Antibody Fv mutations against a MazG-like domain

The binder, an antibody Fv, covers a mostly helical surface of an NTP pyrophosphohydrolase MazG-like domain-containing protein from Bacillales. This surface includes a short loop and mixes aromatic and aliphatic side chains with many acidic ones.

Target sequence: MNLGHFQQYVQEFCKEKGFEDVTDEQRYLYLMSEVGEVSDALLKLQFAGEDKKTDIRDNLGHELFDVIWNAVEIANRHDIDLTKSFEEKMKINHGREW

Starting Fv: VH: QVQLVQSGAEVKKPGSSVKVSCKASGDTLSNRQTSWVRQAPGQGLEWMGGIIPFADYANYAPKFQDTVTITADKSTNTVYMEMRSLRSEDTAVYYCASVRLKAFTYEGLDPWGQGTLVTVSS VL: QSALTQPASVSGSPGQSITISCTGTSSDIGKYDFVSWYQQHPGKAPKLMIFDVSNRPSGVSNRFSGSKSGNTASLTISGLQVEDEADYYCSSYNPSNFSVVFGGGTKLTVL

Structure prediction before any mutation:
């Protein structure tokens, strides 16, 4: 699955599930909540005993995916082609000193 | 595991105000929607409103819009519900309950607080 | 805005299956799959039994199942037990305004 196919999948999912009525403000709140869950998982991982770390990492993976999905939905509602944006950003980054 | 503990029962006179607290332990309320739900004696559950603390974003059912204020104190992991201009029909058990704010699923209200009885009588 | 419609009461015998209905509109139950079911014993806070129409939280018996067709959601309890006697509420969440609405509740009696 490439980024363009993922954008299409998210768009179709949102139509099927009735999420087109969600406003930009509400989508922002959903996105920020998912970012908060990533931060919480990272903090828990830092202090967890080894017996808990596998479950915490699995959860972190799911929360990261939810962040990505929300970002893709934002791109879709604003007609942003993320493949194009990625290519343009990679050109900019290659021109920078690291 | 989040646990919600509410403030104790209150007896109020008509026209006064009440402020009920809902304190979480075990996890933060910051990324959760915390709702207030009331239940009058012998009656069903009625959603009053909720708050998303990280954004200080509160919303209310239309019936409660003018008399209820929901606030959060992130430093104490506590959500508050204040109801003004109390009437005898506001006698009820008031519950807080929370749910993670997720974009594409609604995991349901879990956990619930133990409930706070507010009695409004002269 | 409008409450979801549930029957006031249902009854069954131990070991039977019963179904509780929850009827809304094309603007709530018929639009979103964010239907929850709650069990409430007398004097206790509600307990989440089902979310997203048919999902069980960890620790909830597989005797509880949920479904939806059109504007009506259903909770089915199989292998009915005496401790299942309680009030049951459905609920619908609206993701476009973060609002929640409950049904009027159903008293389940186990005879």
């Amino acid at each position: 699955m490439n980024l363009g196919h993922f954008q299409q999948y998210v768009q179709e999912f949102c139509k099927e599930k009735g999420f087109e009525d969600v406003t930009d403000e509400q989508r922002y709140l959903y996105l920020m909540s998912e970012v908060g869950e990533v931060s919480d998982a990272l903090l828990k991982l830092q202090f967890a005993g080894e017996d808990k770390k596998t479950d915490i990492r699995d959860n972190l993976g799911h929360e990261l995916f939810d962040v990505i999905w929300n970002a893709v939905e934002i791109a879709n509602r604003h007609d942003i082609d993320l493949t194009k944006s990625f290519e343009e950003k990679m050109k900019i980054n290659h021109g920078r000193e690291w | 595991q989040v646990q919600l503990v509410q403030s104790g029962a209150e007896v109020k006179k008509p026209g006064s105000s009440v402020k009920v607290s809902c304190k979480a332990s075990g996890d933060t309320l910051s990324n959760r929607q915390t709702s207030w739900v009331r239940q009058a004696p012998g009656q069903g559950l009625e959603w009053m409103g909720g708050i998303i603390p990280f954004a200080d974003y509160a919303n209310y059912a239309p019936k409660f819009q003018d008399t209820v204020t929901i606030t959060a104190d992130k430093s104490t992991n506590t959500v508050y519900m204040e109801m003004r201009s109390l009437r005898s029909e506001d006698t009820a058990v008031y519950y807080c309950a929370s749910v993670r704010l997720k974009a594409f699923t609604y995991e349901g209200l879990d956990p619930w607080g133990q409930g706070t009885l507010v009695t409004v009588s002269s | 805005q409008s409450a979801l419609t549930q029957p006031a009461s249902v009854s069954g015998s131990p070991g039977q299956s019963i179904t509780i209905s929850c009827t809304g509109t094309s603007s709530d139950i018929g639009k979103y799959d964010f239907v929850s079911w709650y069990q409430q014993h007398p004097g206790k806070a509600p307990k989440l039994m089902i979310f997203d129409v048919s999902n069980r939280p960890s620790g909830v018996s597989n005797r509880f199942s949920g479904s939806k067709s059109g504007n009506t959601a259903s909770l089915t309890i199989s292998g009915l037990q005496v401790e299942d006697e309680a009030d049951y509420y459905c609920s619908s969440y609206n993701p476009s305004n973060f609002s929640v609405v409950f049904g009027g509740g159903t008293k389940l009696t186990v005879l």

Binder residues carry H: for the heavy chain or L: for the light chain, target residues have no prefix, and numbering is sequential along each chain. All structures and binding effects here are computed, not measured. Each mutant is built on and compared with the parent sequence, meaning the best design so far.

The first mutant combines H:K102E and H:F104Y in CDR-H3. The lysine forms salt bridges with E34, E63 and D66, and the phenylalanine rests against F13, C14, F19 and W69. For this binder, the pair is predicted to hinder binding greatly. No reliable pose emerges, but a carboxylate facing three acidic residues would probably be repelled.

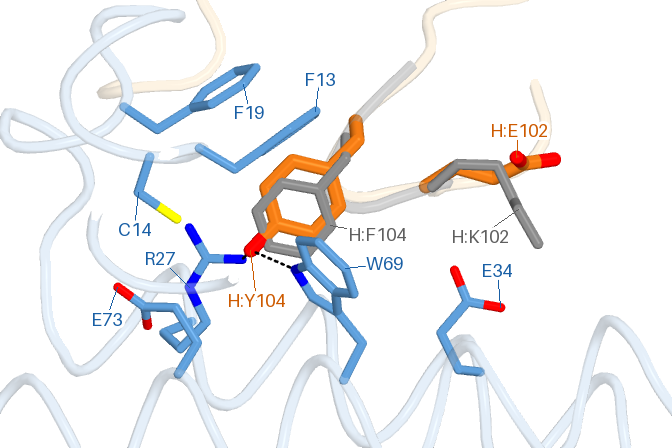
H:K102E and H:F104Y near F13, F19, E34 and W69, with old side chains gray, new ones orange and target residues blue. In every panel, a dashed line is a polar contact in that particular model; a bond that most other predictions lack is treated as absent in the text.

L:Y32F and L:Y93F remove the hydroxyls from tyrosines that respectively lie against G18 and hydrogen-bond to Y30. Scoring them suggests poorer binding to the target. The new contacts are uncertain, though phenylalanine cannot keep the bond to Y30, which may contribute.

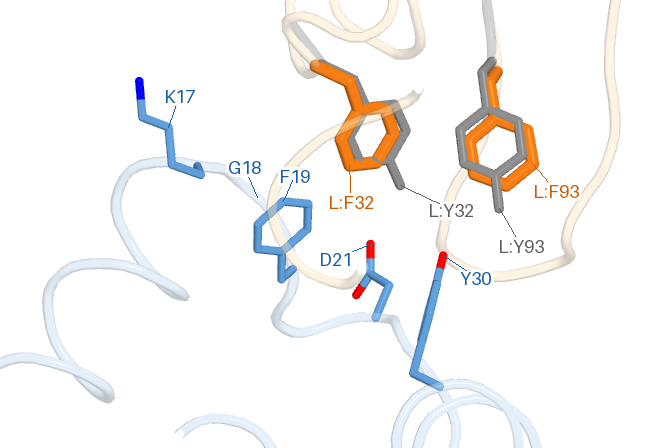
L:Y32F and L:Y93F with G18, F19 and Y30.

H:Y57W enlarges a ring lying on E25 and L29, while L:P95V replaces a proline that touches F19 and bonds to Y30 through its backbone. In the model, the pair seems to leave affinity about intact, and it is not kept. The tryptophan stays on L29 and hydrogen-bonds to E25, and the valine adds packing on V22 and Y30, without evident net benefit.

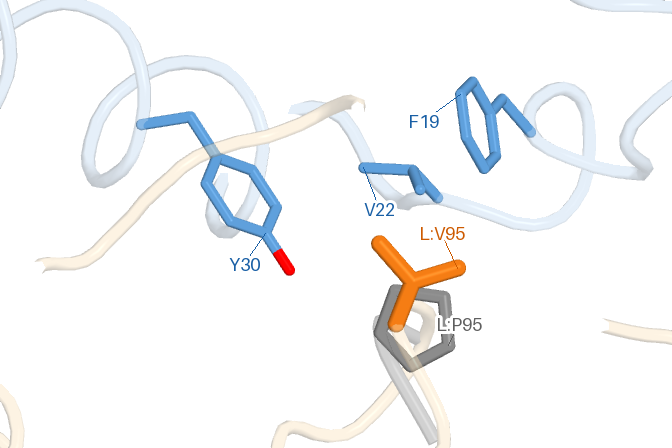
L:P95V with F19, V22 and Y30.

H:F54Q and L:Y32T replace two rings, the first covering L29, M32 and S33 and the second G18. When they are modeled, the complex is strongly destabilized. The binder cannot be placed with confidence, and the polar replacements plausibly cover these patches less well.

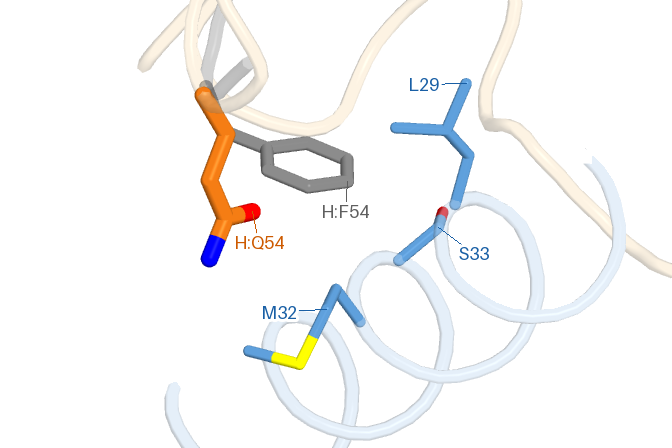
H:F54Q with L29, M32 and S33.

In CDR-H2, H:I52L alters a residue that grazes L29, and H:F54M replaces the ring on L29, M32 and S33. Once both are introduced, the predicted interaction weakens. The pose is unresolved, but since both positions stay hydrophobic, shape may matter here.

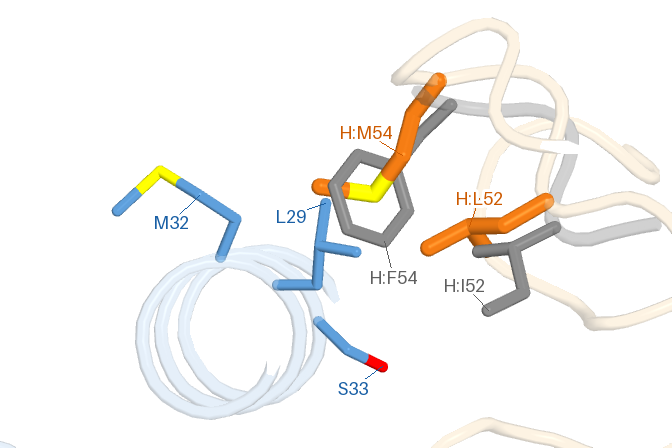
H:I52L and H:F54M with L29, M32 and S33.

H:A55K and H:L101R add positive charges. The alanine only brushes L29, whereas the leucine nestles against L29, Y30 and S33, with a backbone hydrogen bond to S33. These mutations are expected to hinder binding severely. No dependable structure results, but this largely nonpolar patch probably accommodates charge poorly, despite the acids nearby.

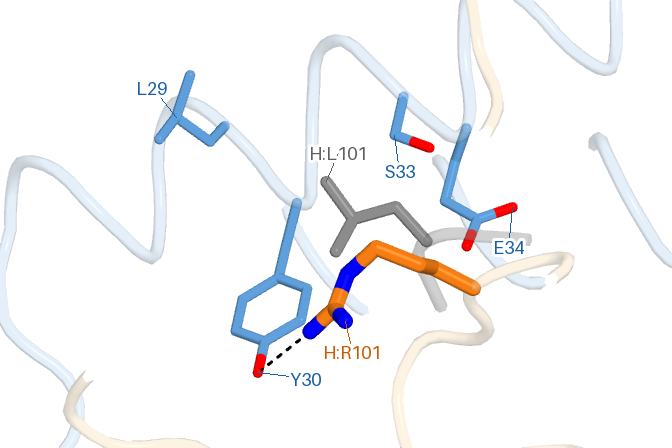
H:L101R with L29, Y30, S33 and E34.

H:F104Y returns at the ring touching F13, C14, F19 and W69, now with L:N97P at a marginal contact with Q26. Scoring suggests poorer binding. With no trustworthy pose, either an awkwardly buried hydroxyl or a proline-constrained loop could be responsible.

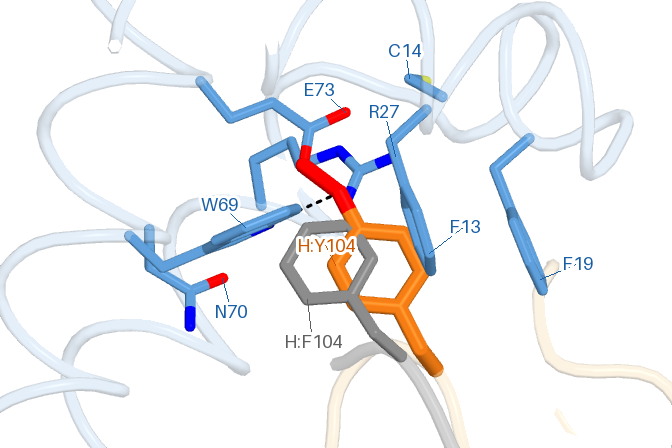
H:F104Y with F13, C14, F19 and W69.

H:S30R changes a serine with no lasting target contact, and H:F104H changes that same ring beside F13 and W69. Together they seem to enhance predicted affinity, and this mutant becomes the parent sequence. The arginine forms a salt bridge with D40, while neighboring H:N31 gains contacts with E37 and D40. The histidine gives up C14 and F19 but keeps F13 and W69 and hydrogen-bonds to D66. A compact polar ring may suit this aromatic and acidic border better than tyrosine, although either mutation could supply the gain.

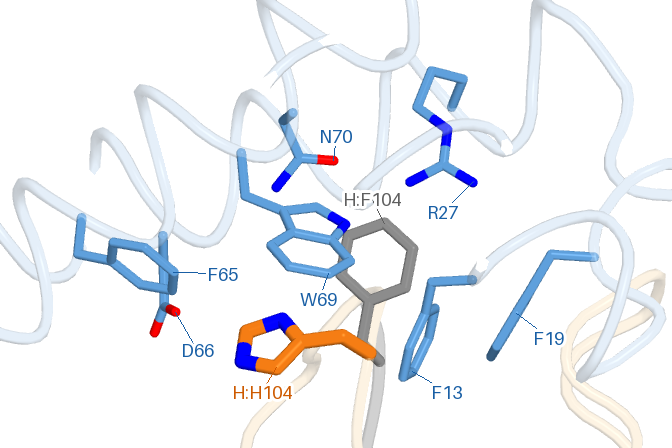
H:F104H with F13, D66 and W69.

H:A103T replaces an alanine resting on Y30, and L:S96A trims a serine that touches D21 and makes a backbone hydrogen bond to Q26. When the pair is modeled, the complex is stabilized, so both join the parent sequence. The threonine hydrogen-bonds to E34 and N70, while L:A96 keeps the serine's contacts. Elsewhere, H:R100 gains a salt bridge with E37, H:N31 loses its bond to S33, and H:D27 loses both an unfavorable approach to D40 and a salt bridge with K44. The new polar network is a plausible cause, though neither mutation is tested alone.

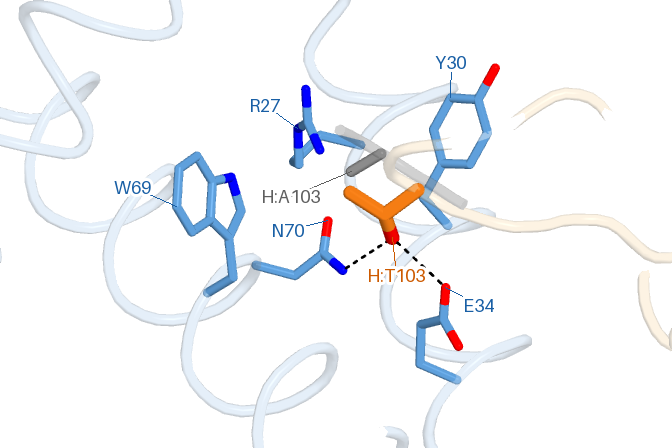
H:A103T with Y30, E34, W69 and N70.

H:T28H and L:N97T alter a threonine with no steady partner and an asparagine that skims Q26. Once they are introduced, the computed interaction strengthens, and both are carried forward. The histidine hydrogen-bonds to D40, while L:T97 remains peripheral. The contacts point toward the histidine without proving its role.

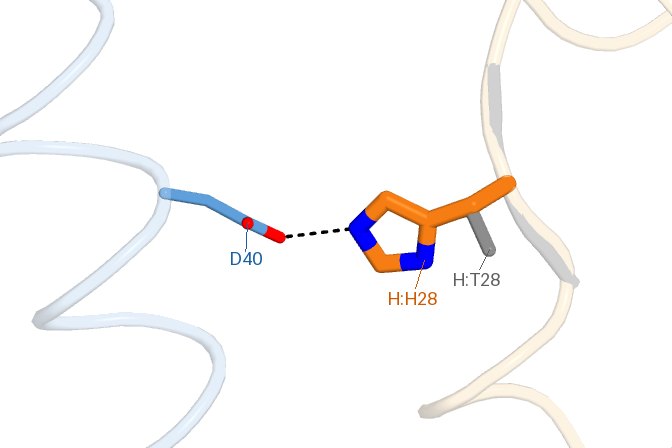
H:T28H with D40.

H:F54L and H:Y57T remove the rings that cover L29, M32 and S33, and E25 and L29, respectively. For this binder, they are predicted to hinder binding. The leucine retains M32 and S33 but loses L29, and the threonine holds no stable contact. H:A55 moves onto L29, apparently a poor substitute for the larger rings.

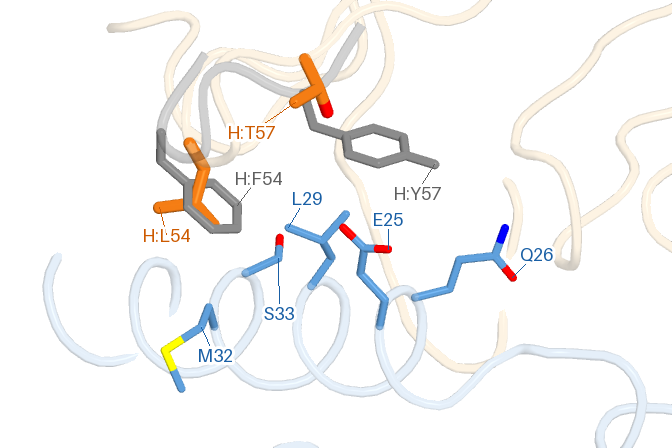
H:F54L and H:Y57T with E25, L29, M32 and S33.

H:N31I replaces an asparagine lying against G36, and H:Y57F takes the hydroxyl from the tyrosine on E25 and L29. Scoring suggests much poorer binding. The isoleucine adds contacts with S33 and E37, but the phenylalanine loses E25, and D40 trades its hydrogen bond with H:H28 for a salt bridge with H:R30. These shifts do not clearly explain so large a drop.

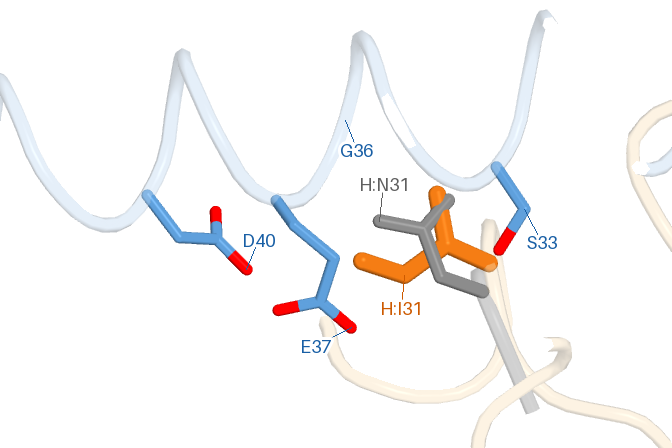
H:N31I with S33, G36, E37 and D40.

H:Y57H shrinks the ring on E25 and L29, and H:L101M replaces the leucine seated on L29, Y30 and S33. The pair seems to diminish modeled affinity. The histidine keeps only L29, and the methionine keeps Y30 and the backbone bond to S33. Reduced packing at either position could account for this.

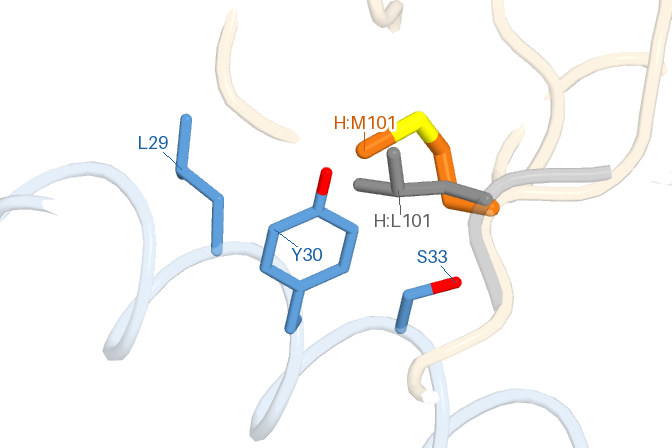
H:L101M with L29, Y30 and S33.

H:R100Y replaces the arginine paired with E37 and E63, and L:T97P changes a residue just within reach of Q26. In the model, the complex is greatly destabilized. The tyrosine leans on E37 but cannot form salt bridges, and L:A96, next to the proline, loses its backbone bond to Q26. Lost charge pairing and a distorted loop may both contribute.

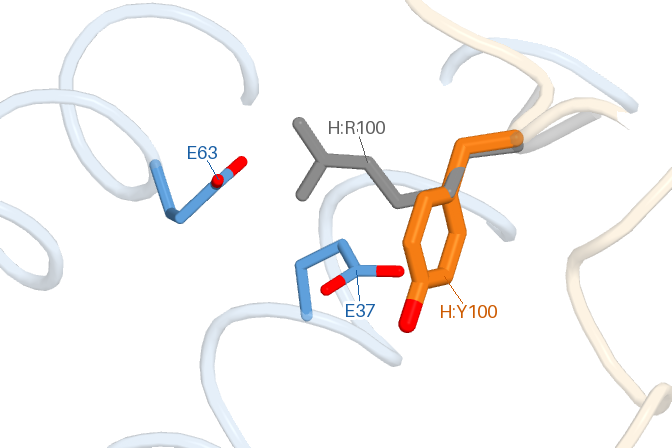
H:R100Y with E37 and E63.

L:Y32T and L:Y93L replace the tyrosines that cover G18 and hydrogen-bond to Y30. Once they are introduced, the predicted interaction weakens sharply. Neither new residue holds on to the target, and the bonds from L:P95 to Y30 and from H:H104 to D66 also disappear. The tyrosines may therefore help position neighboring loops.

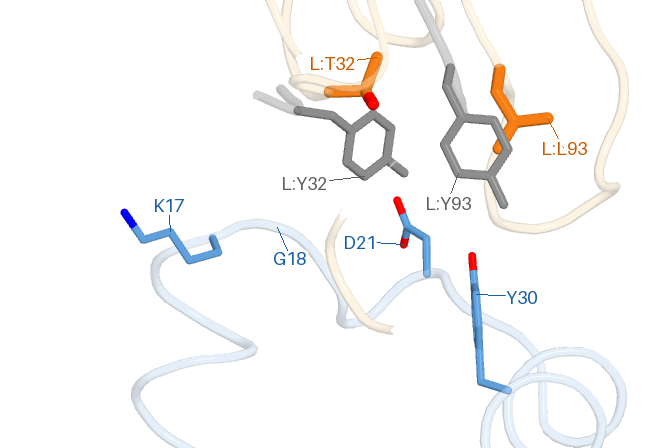
L:Y32T and L:Y93L with G18, D21 and Y30.

H:H28T reverts the histidine bonded to D40, and H:T103I replaces the threonine that bonds to E34 and N70 and touches W69. The combination is computed to hinder binding greatly. The restored threonine hardly reaches D40, and the isoleucine lies against F19, V22, Y30 and E73 instead. H:R100 also loses E37. The added packing apparently cannot repay the lost polar contacts.

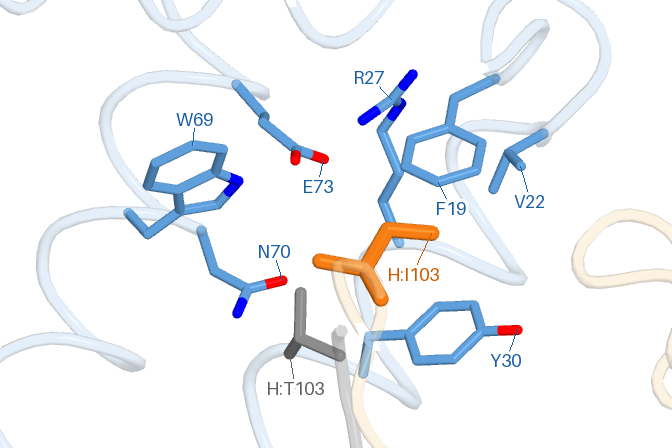
H:T103I with F19, V22, Y30, N70 and E73.

L:T97Y and L:F98W enlarge a threonine that brushes Q26 and a phenylalanine set against Q26, L29 and Y30. Scoring them suggests poorer binding. The tyrosine stays marginal, and the tryptophan keeps the old contacts and adds a hydrogen bond to Y30. However, H:Y57 leaves E25 and L29, and H:N31 leaves G36, so the extra bulk may displace the heavy chain.

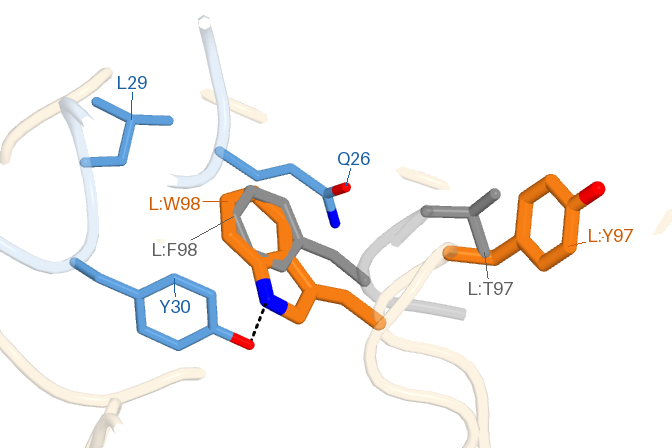
L:T97Y and L:F98W with Q26, L29 and Y30.

The best design overall carries H:T28H, H:S30R, H:A103T, H:F104H, L:S96A and L:N97T. It is predicted to bind far better than the starting Fv, and its interface is modeled with confidence.

Final Fv: VH: QVQLVQSGAEVKKPGSSVKVSCKASGDHLRNRQTSWVRQAPGQGLEWMGGIIPFADYANYAPKFQDTVTITADKSTNTVYMEMRSLRSEDTAVYYCASVRLKTHTYEGLDPWGQGTLVTVSS VL: QSALTQPASVSGSPGQSITISCTGTSSDIGKYDFVSWYQQHPGKAPKLMIFDVSNRPSGVSNRFSGSKSGNTASLTISGLQVEDEADYYCSSYNPATFSVVFGGGTKLTVL

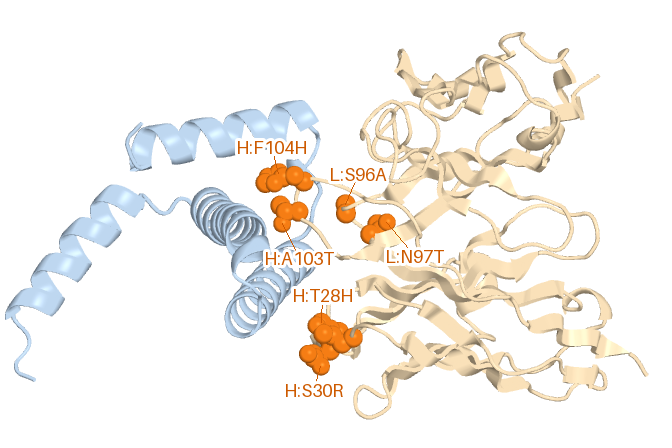
The whole final complex, with the target pale blue, the binder pale orange and side chains that differ from the start as orange spheres.

The predictions favor a binder that meets the target's acids with positive charges and hydrogen bonds. H:R100 and H:K102 together pair with E34, E37, E63 and D66. A small hydroxyl-bearing side chain at H:103 reaches E34 and N70, a compact polar ring at H:104 spans F13, W69 and D66, and histidine at H:28 engages D40.

Around L29 and Y30, they favor closely fitted aromatic and aliphatic side chains, namely H:F54, H:Y57, H:L101 and L:F98, with L:Y93 bonding to Y30 and L:Y32 covering G18. The salt bridges from L:K31 to D21 and from L:D33 to K17 are present in both the starting and final designs but are never tested by mutation.

The changes to avoid appear to be removing positive charge from CDR-H3, placing charge on the nonpolar patch, stripping rings or hydroxyls from the contacting tyrosines, replacing H:F54, and adding proline or bulk around L:97. Because the mutations come in pairs, each single-position preference remains an inference.